User: The target is a DUF4326 domain-containing protein from Streptomyces: MTVVCLKGRRDDPEIKDVVYVGRPMYQGGWHLAGHLLANPFKVGKHGTAEDVVAKYRVWLDQHRDLVARELPRLKGQRLGCWCPEGEPCHARVLAELADAAEVTP

The starting nanobody is: QVQLQESGGGLVQAGGSLRLSCAASGNLSDFNLMGWYRQAPGKERELVASIVRRGGTDYADSVKGRFTISRDNAKNTVYLQMNSLKPEDTAVYYCAASWSLTYRVGGPRERDYEYWGQGTQVTVSS

The two are predicted to dock like this:
């Protein structure tokens, strides 16, 4: 699974098939509805990037029915978010979990 | 089992208008993504318009400014208002829906929809 940072790439044809996993984004010419598994925690407000990802993992455990429905649809997809490359990121958590999950037809 | 049923198709002269409706069986407040696709004879099925539960919309370039998608979440019905119709708009129009909001940067793809209607014919005479 690949995580793609979308910053500065609005008009890039290479990312059009990337599955967006972030919060609603309607600024900067973007027109992206939020994903149901978007991270509800914000770096700074809820801690460091590491803290936010840890809280996100707990949040996913608290929403197992939603995860079970949505996660299989992410398997094999490039996932798009705004997180800088190399930083802790909810999209990388989703990629990790989707790679481990069985795909239901 | 969910079923989608299109209505409102028919024959119309160029420049005219039609309004398509798509109703689904069951409690439809659960659909997060709905859309209209069309297929002309000998052509691949193509996106016309899509709408997410919270009202965000997307349109094919060929219909922008002429077609409007809307939805009534209480009735779980999606509408396609088609104005300034052209003979090139002649096609079978299909309603599609998904429980999931798997949303791609360039807009939803046909494979992202779980449910499809049987289609309604729209014919635009010159």
């Amino acid at each position: 699974m690949t995580v793609v940072c979308l910053k500065g790439r609005r008009d890039d044809p290479e990312i059009k098939d990337v599955v967006y996993v972030g919060r609603p984004m309607y600024q900067g010419g973007w027109h992206l509805a939020g994903h149901l598994l978007a991270n509800p925690f914000k770096v700074g407000k809820h801690g460091t990037a590491e803290d936010v990802v840890a809280k996100y993992r707990v949040w996913l455990d608290q929403h197992r029915d939603l995860v079970a429905r949505e996660l299989p649809r992410l398997k094999g997809q490039r996932l798009g978010c705004w997180c800088p490359e190399g930083e802790p990121c909810h999209a990388r958590v989703l990629a990790e979990l989707a790679d481990a999950a069985e795909v239901t037809p | 089992q969910v079923q989608l049923q299109e209505s409102g198709g028919g024959l119309v002269q160029a420049g005219g208008s039609l309004r398509l409706s798509c109703a689904a069986s069951g409690n439809l407040s659960d659909f997060n993504l709905m859309g209209w696709y069309r297929q002309a004879p000998g052509k691949e099925r193509e996106l016309v318009a899509s709408i997410v539960r919270r009202g965000g919309t997307d349109y094919a370039d060929s219909v922008k400014g002429r077609f409007t998608i809307s939805r009534d979440n209480a009735k779980n019905t999606v509408y396609l208002q088609m104005n300034s119709l052209k003979p090139e708009d002649t096609a079978v129009y299909y309603c599609a829906a998904s429980w999931s909001l798997t949303y791609r940067v360039g807009g939803p793809r046909e494979r992202d929809y779980e449910y499809w209607g049987q289609g309604t014919q729209v014919t635009v005479s010159s």

Where do they meet?

Model: The binder's CDR3 runs along target K16 to Y20, pairing backbone to backbone, and also reaches L32, L36 and helix residues E70 and R73. Numbering is sequential along each chain, not by an antibody scheme. All structures and outcomes here are computed, not measured.

User: Binder R111 forms a salt bridge with target D17. Is binding impaired by R111P?

Model: No, predicted binding is preserved. Proline makes no steady contact, but binder R104 and R109 also pair with D17, perhaps making this bridge dispensable.

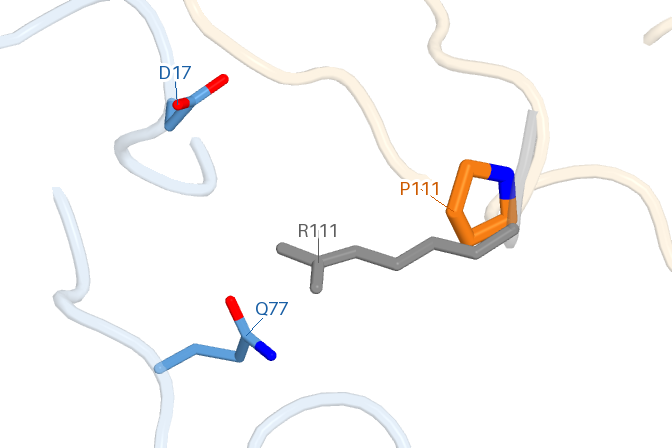
R111P near target D17 and Q77, with the old side chain gray, the new one orange and target residues blue. The close-ups each come from a single predicted structure, whose polar contacts are dashed; the text counts only contacts that most of the models share.

User: Binder S98 grazes target R73, and G106 pairs with the K16 backbone. Tighter or looser after S98H/G106K?

Model: Far looser, as predicted, with no reliable pose. Either larger side chain might crowd the interface.

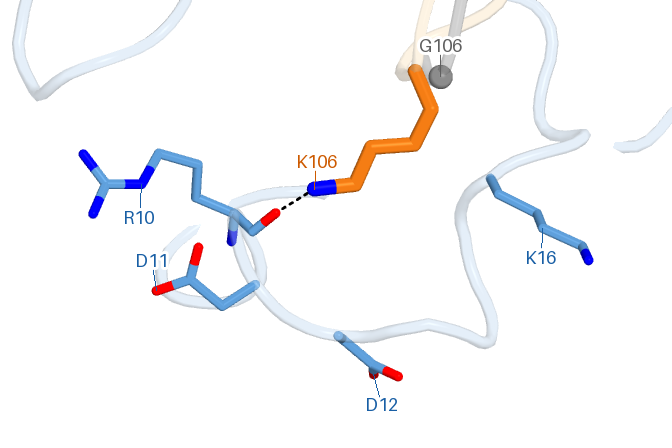
G106K with target R10, D11, D12 and K16.

User: Binder T57 has no steady contact, while R109 bonds to target D17 and the K16 backbone. Might T57L/R109Y make a weaker binder?

Model: Not weaker, just equivalent in the model. L57 stays free and Y109 only brushes K16 and D17. Binder T102 trades target V19 for contacts with H35, E70 and R73, possibly compensating.

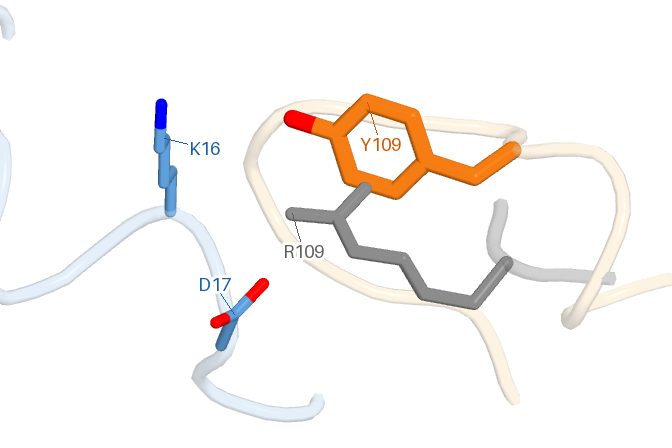
R109Y with target K16 and D17.

User: State how R109Q alone alters the interaction, given those same arginine contacts.

Model: It leaves the predicted interaction essentially unaltered. Glutamine hydrogen-bonds to target D17, so a charge here appears optional.

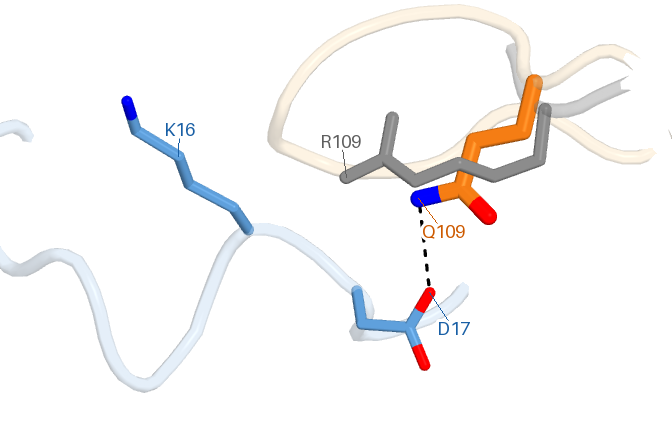
R109Q with target K16 and D17.

User: Binder R104 forms a salt bridge with target D17, bonds to its backbone and Q77, and rests on V19. V105 nestles among L6, I15, K16 and V18, pairing with the V18 backbone. Would R104N/V105T strengthen the grip?

Model: No, the predicted grip weakens sharply, and no pose is dependable. Asparagine lacks arginine's reach and charge, while threonine puts a hydroxyl in a greasy patch. Either could be responsible.

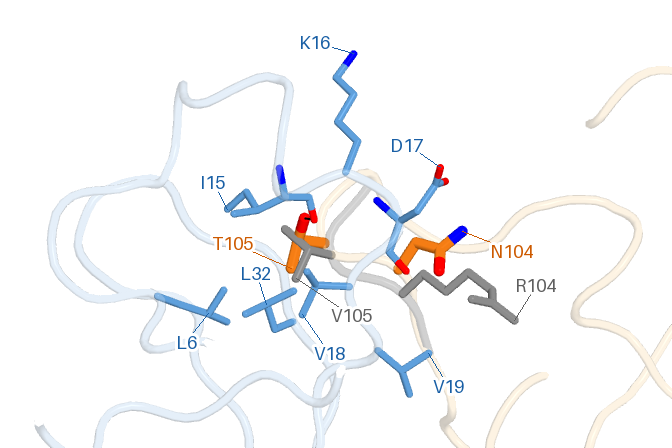
R104N/V105T with target L6, I15 to V19 and L32.

User: Binder Y103 pairs with the target Y20 backbone and lies against L32, while V105 occupies that greasy patch. Is binding impaired by Y103L/V105Y?

Model: Yes, severely, by prediction, and the binder finds no convincing placement. Tyrosine may be too large for valine's spot, or leucine a poor substitute for the ring.

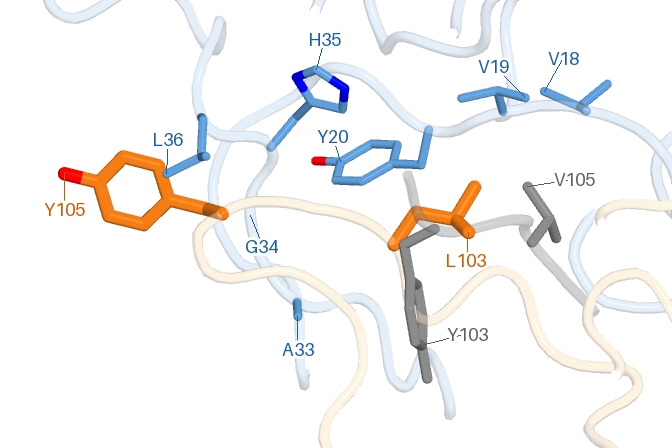
Y103L/V105Y with target V18 to Y20 and A33 to L36.

User: Binder G56, in CDR2, skims target Y26. Tighter or looser after G56N?

Model: Neither, really, in the model. Asparagine rests against Y26 and hydrogen-bonds to it, but that bond may merely replace one with water.

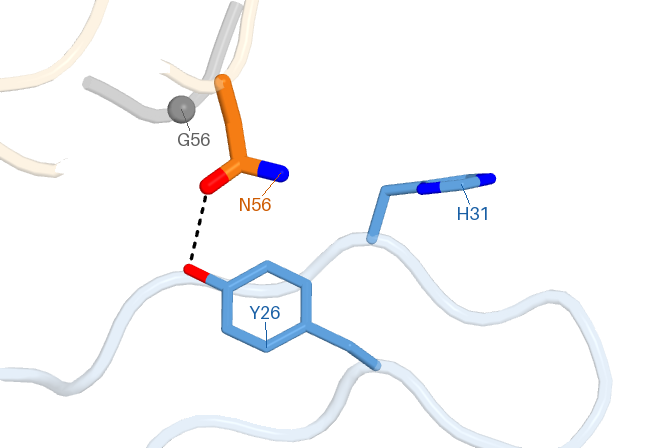
G56N with target Y26 and H31.

User: Binder T57 has no steady partner, and L101 leans on target L36. Could you tell me whether T57V/L101F weakens binding?

Model: Predicted binding is equivalent. V57 stays free, and F101 gives up L36, only brushing H35 and E70. Leucine's packing seems nonessential here.

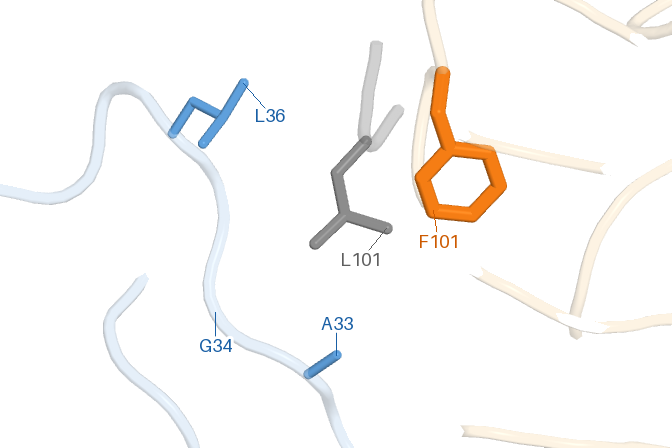
L101F with target A33, G34 and L36.

User: Binder T102 touches target V19 and hydrogen-bonds to R73. State what T102M does to the interaction.

Model: The computed interaction stays about the same. Methionine lies against both V19 and R73, plausibly exchanging a hydrogen bond for comparable packing.

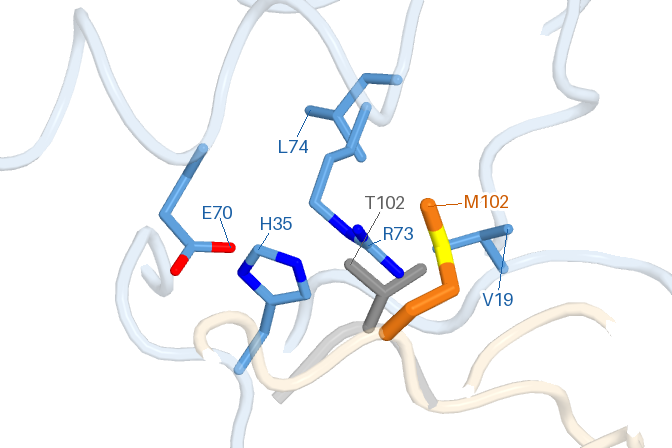
T102M with target V19, H35, E70, R73 and L74.

User: Binder S100 hydrogen-bonds to target E70 and R73, and R104 holds D17, V19 and Q77. Would S100N/R104Q strengthen the grip?

Model: No, it is predicted to weaken, with no trustworthy pose. Glutamine cannot form the salt bridge, though asparagine might also disturb serine's bonds.

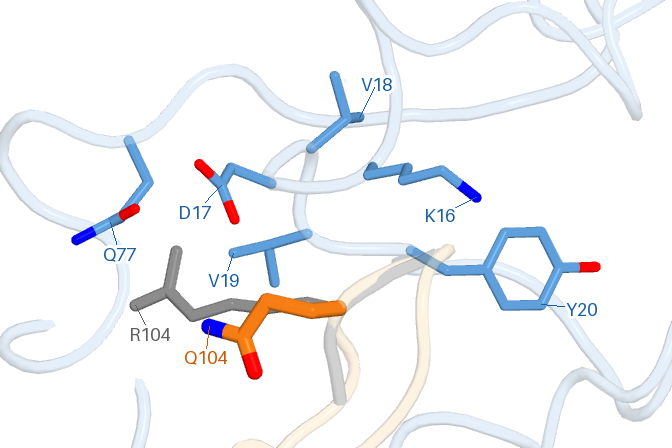
R104Q with target K16 to Y20 and Q77.

User: Binder D112 grazes target R73, and R104 has those same partners. Is binding impaired by R104L/D112E?

Model: Yes, predicted binding is impaired, and the pose is uncertain. Every design replacing R104 fares worse, suggesting that its reach and charge matter, though each carries a second change.

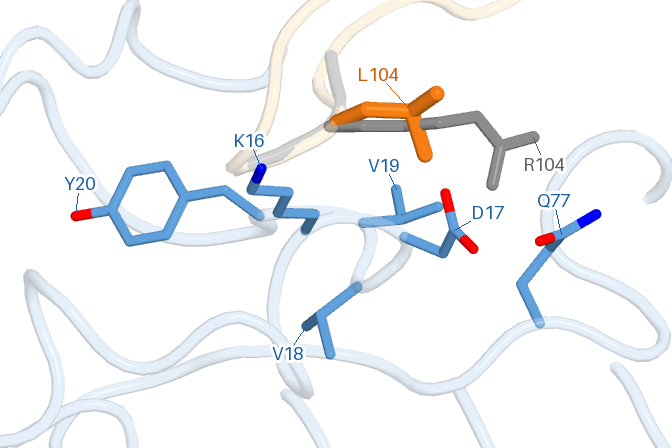
R104L with target K16 to Y20 and Q77.

User: Binder G56 skims target Y26, and W99 brushes R69 and E70. Tighter or looser after G56P/W99E?

Model: Tighter, the model predicts, making this the current lead. Proline sits against Y26, H31 and A33, while E99 only grazes L36. The ring may add packing and stiffen CDR2, but neither change is tested alone.

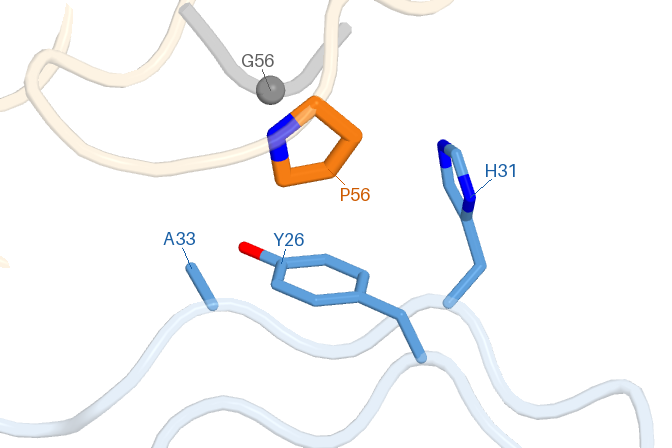
G56P with target Y26, H31 and A33.

User: In the current lead, binder R54 grazes target Y26 and T102 rests on V19. I wonder whether R54W/T102I makes a weaker binder.

Model: Not weaker; predicted to be far stronger, and it becomes the current lead. W54 covers target A33, G34 and L36 and bonds to the A33 backbone. I102 packs between V19 and R73. Binder T57 gains a hydrogen bond to H31, and S98 and S100 to R73, while P56 leaves H31. Better nonpolar packing may help, though methionine at 102 makes similar contacts without a gain, and the credit cannot be divided.

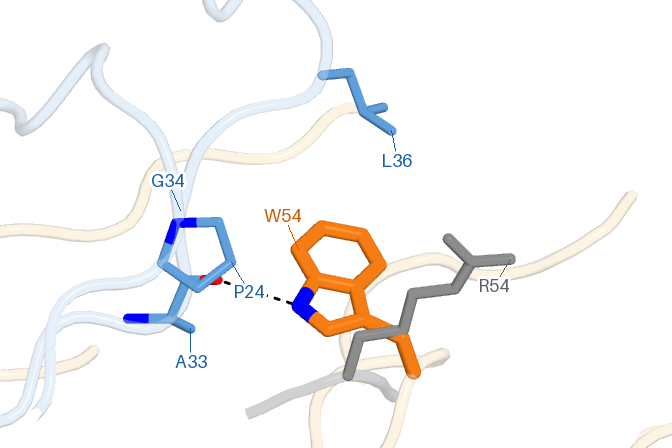
R54W with target P24, A33, G34 and L36.

User: Binder S98 now hydrogen-bonds to target R73. State how S98E alters the interaction.

Model: The predicted interaction is greatly diminished. Glutamate forms a salt bridge with R73, but binder N32 loses L36, W54 its bond to A33, and S100 its backbone bond to R73. The longer side chain probably displaces its neighbors.

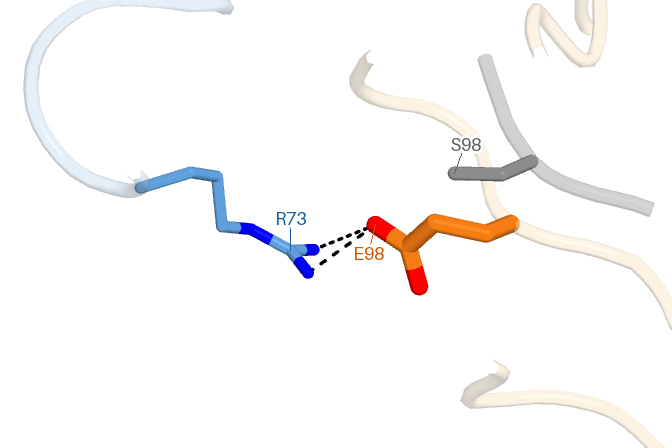
S98E with target R73.

User: Binder W54 covers target A33, G34 and L36. Would W54M strengthen the grip?

Model: Yes, it strengthens predicted binding, giving a new current lead. Methionine has no steady contact, and binder S100 loses its backbone bond to R73, but P56 regains H31 and L101 packs against L36. Less bulk may let the loops settle, although the contacts don't fully explain the gain.

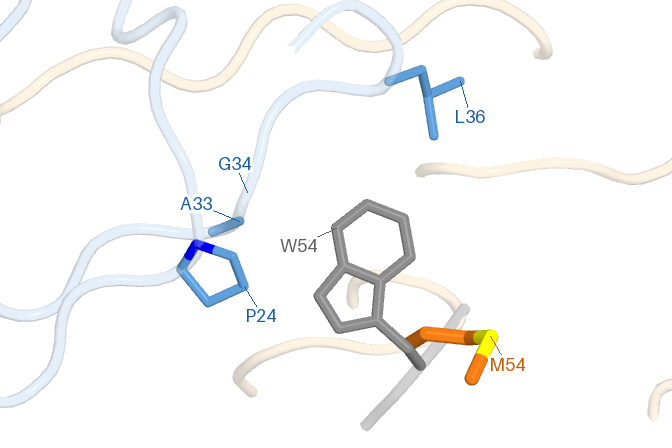
W54M with target P24, A33, G34 and L36.

User: In the binder's CDR1, L28 has no steady contact and N32 touches target L36. Is binding impaired by L28I/N32Q?

Model: No, it's preserved in the prediction. I28 stays free, Q32 keeps L36, and binder S100 adds contact with R69. These conservative changes seem tolerated, but the current lead stands.

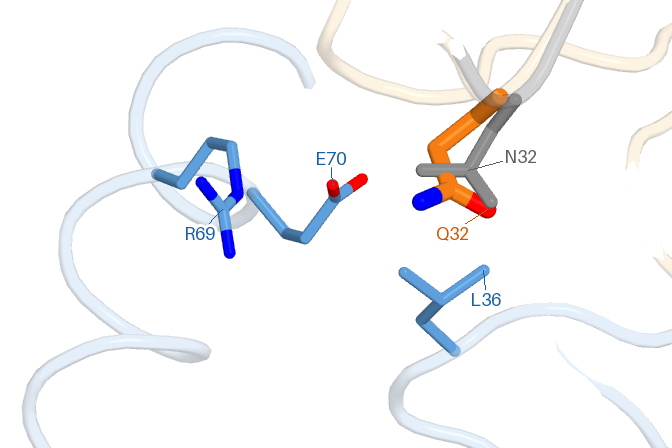
N32Q with target L36, R69 and E70.

User: Binder S98 still hydrogen-bonds to target R73. Tighter or looser after S98K?

Model: Much looser, by prediction, with no credible pose. Lysine could repel R73, but glutamate also fares badly, as does the design containing histidine, so size is the likelier shared problem.

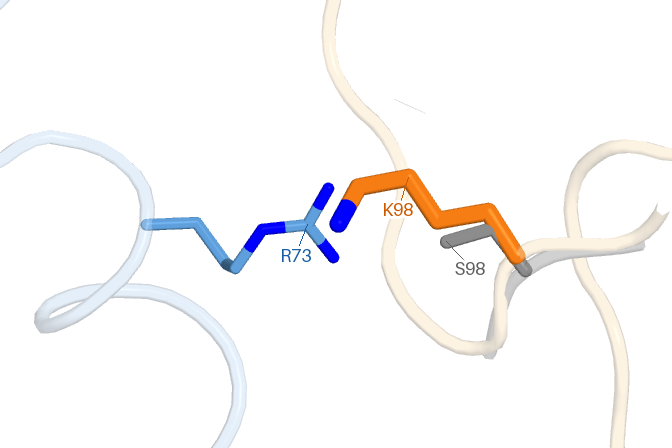
S98K, laid onto the earlier design's pose, with target R73.

User: Which design is best overall?

Model: The one carrying R54M/G56P/W99E/T102I, predicted to bind far better than the start, with a confidently modelled interface: QVQLQESGGGLVQAGGSLRLSCAASGNLSDFNLMGWYRQAPGKERELVASIVRMGPTDYADSVKGRFTISRDNAKNTVYLQMNSLKPEDTAVYYCAASESLIYRVGGPRERDYEYWGQGTQVTVSS

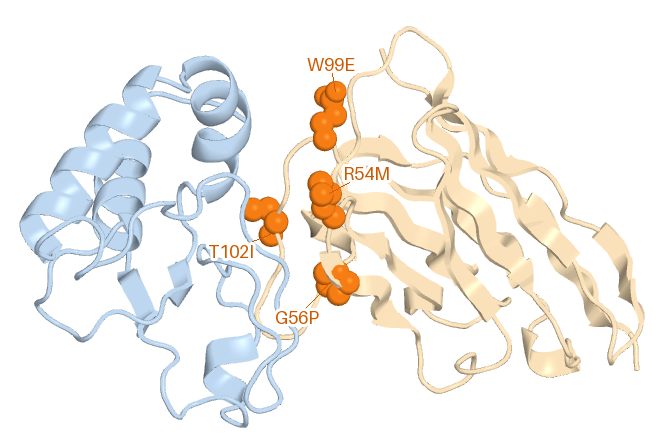
The final complex, with the target pale blue, the binder pale orange and side chains differing from the start as orange spheres.

User: What does this target want from a binder?

Model: The predictions favor a CDR3 that pairs with the backbone of target K16, V18 and Y20. Along it, they favor keeping binder Y103 against L32, a long, positive R104 at D17 and Q77, a compact, nonpolar V105 by L6 and I15, and glycine at 106, though the evidence comes from paired changes. The best design also has a small serine at 98 bonding to target R73, isoleucine at 102 between V19 and R73, and proline at 56 against Y26, H31 and A33. Methionine is preferred to tryptophan at 54, while 109 and 111 each tolerate losing their charge. The predictions argue against enlarging 98, replacing R104, or assuming that an added contact means tighter binding.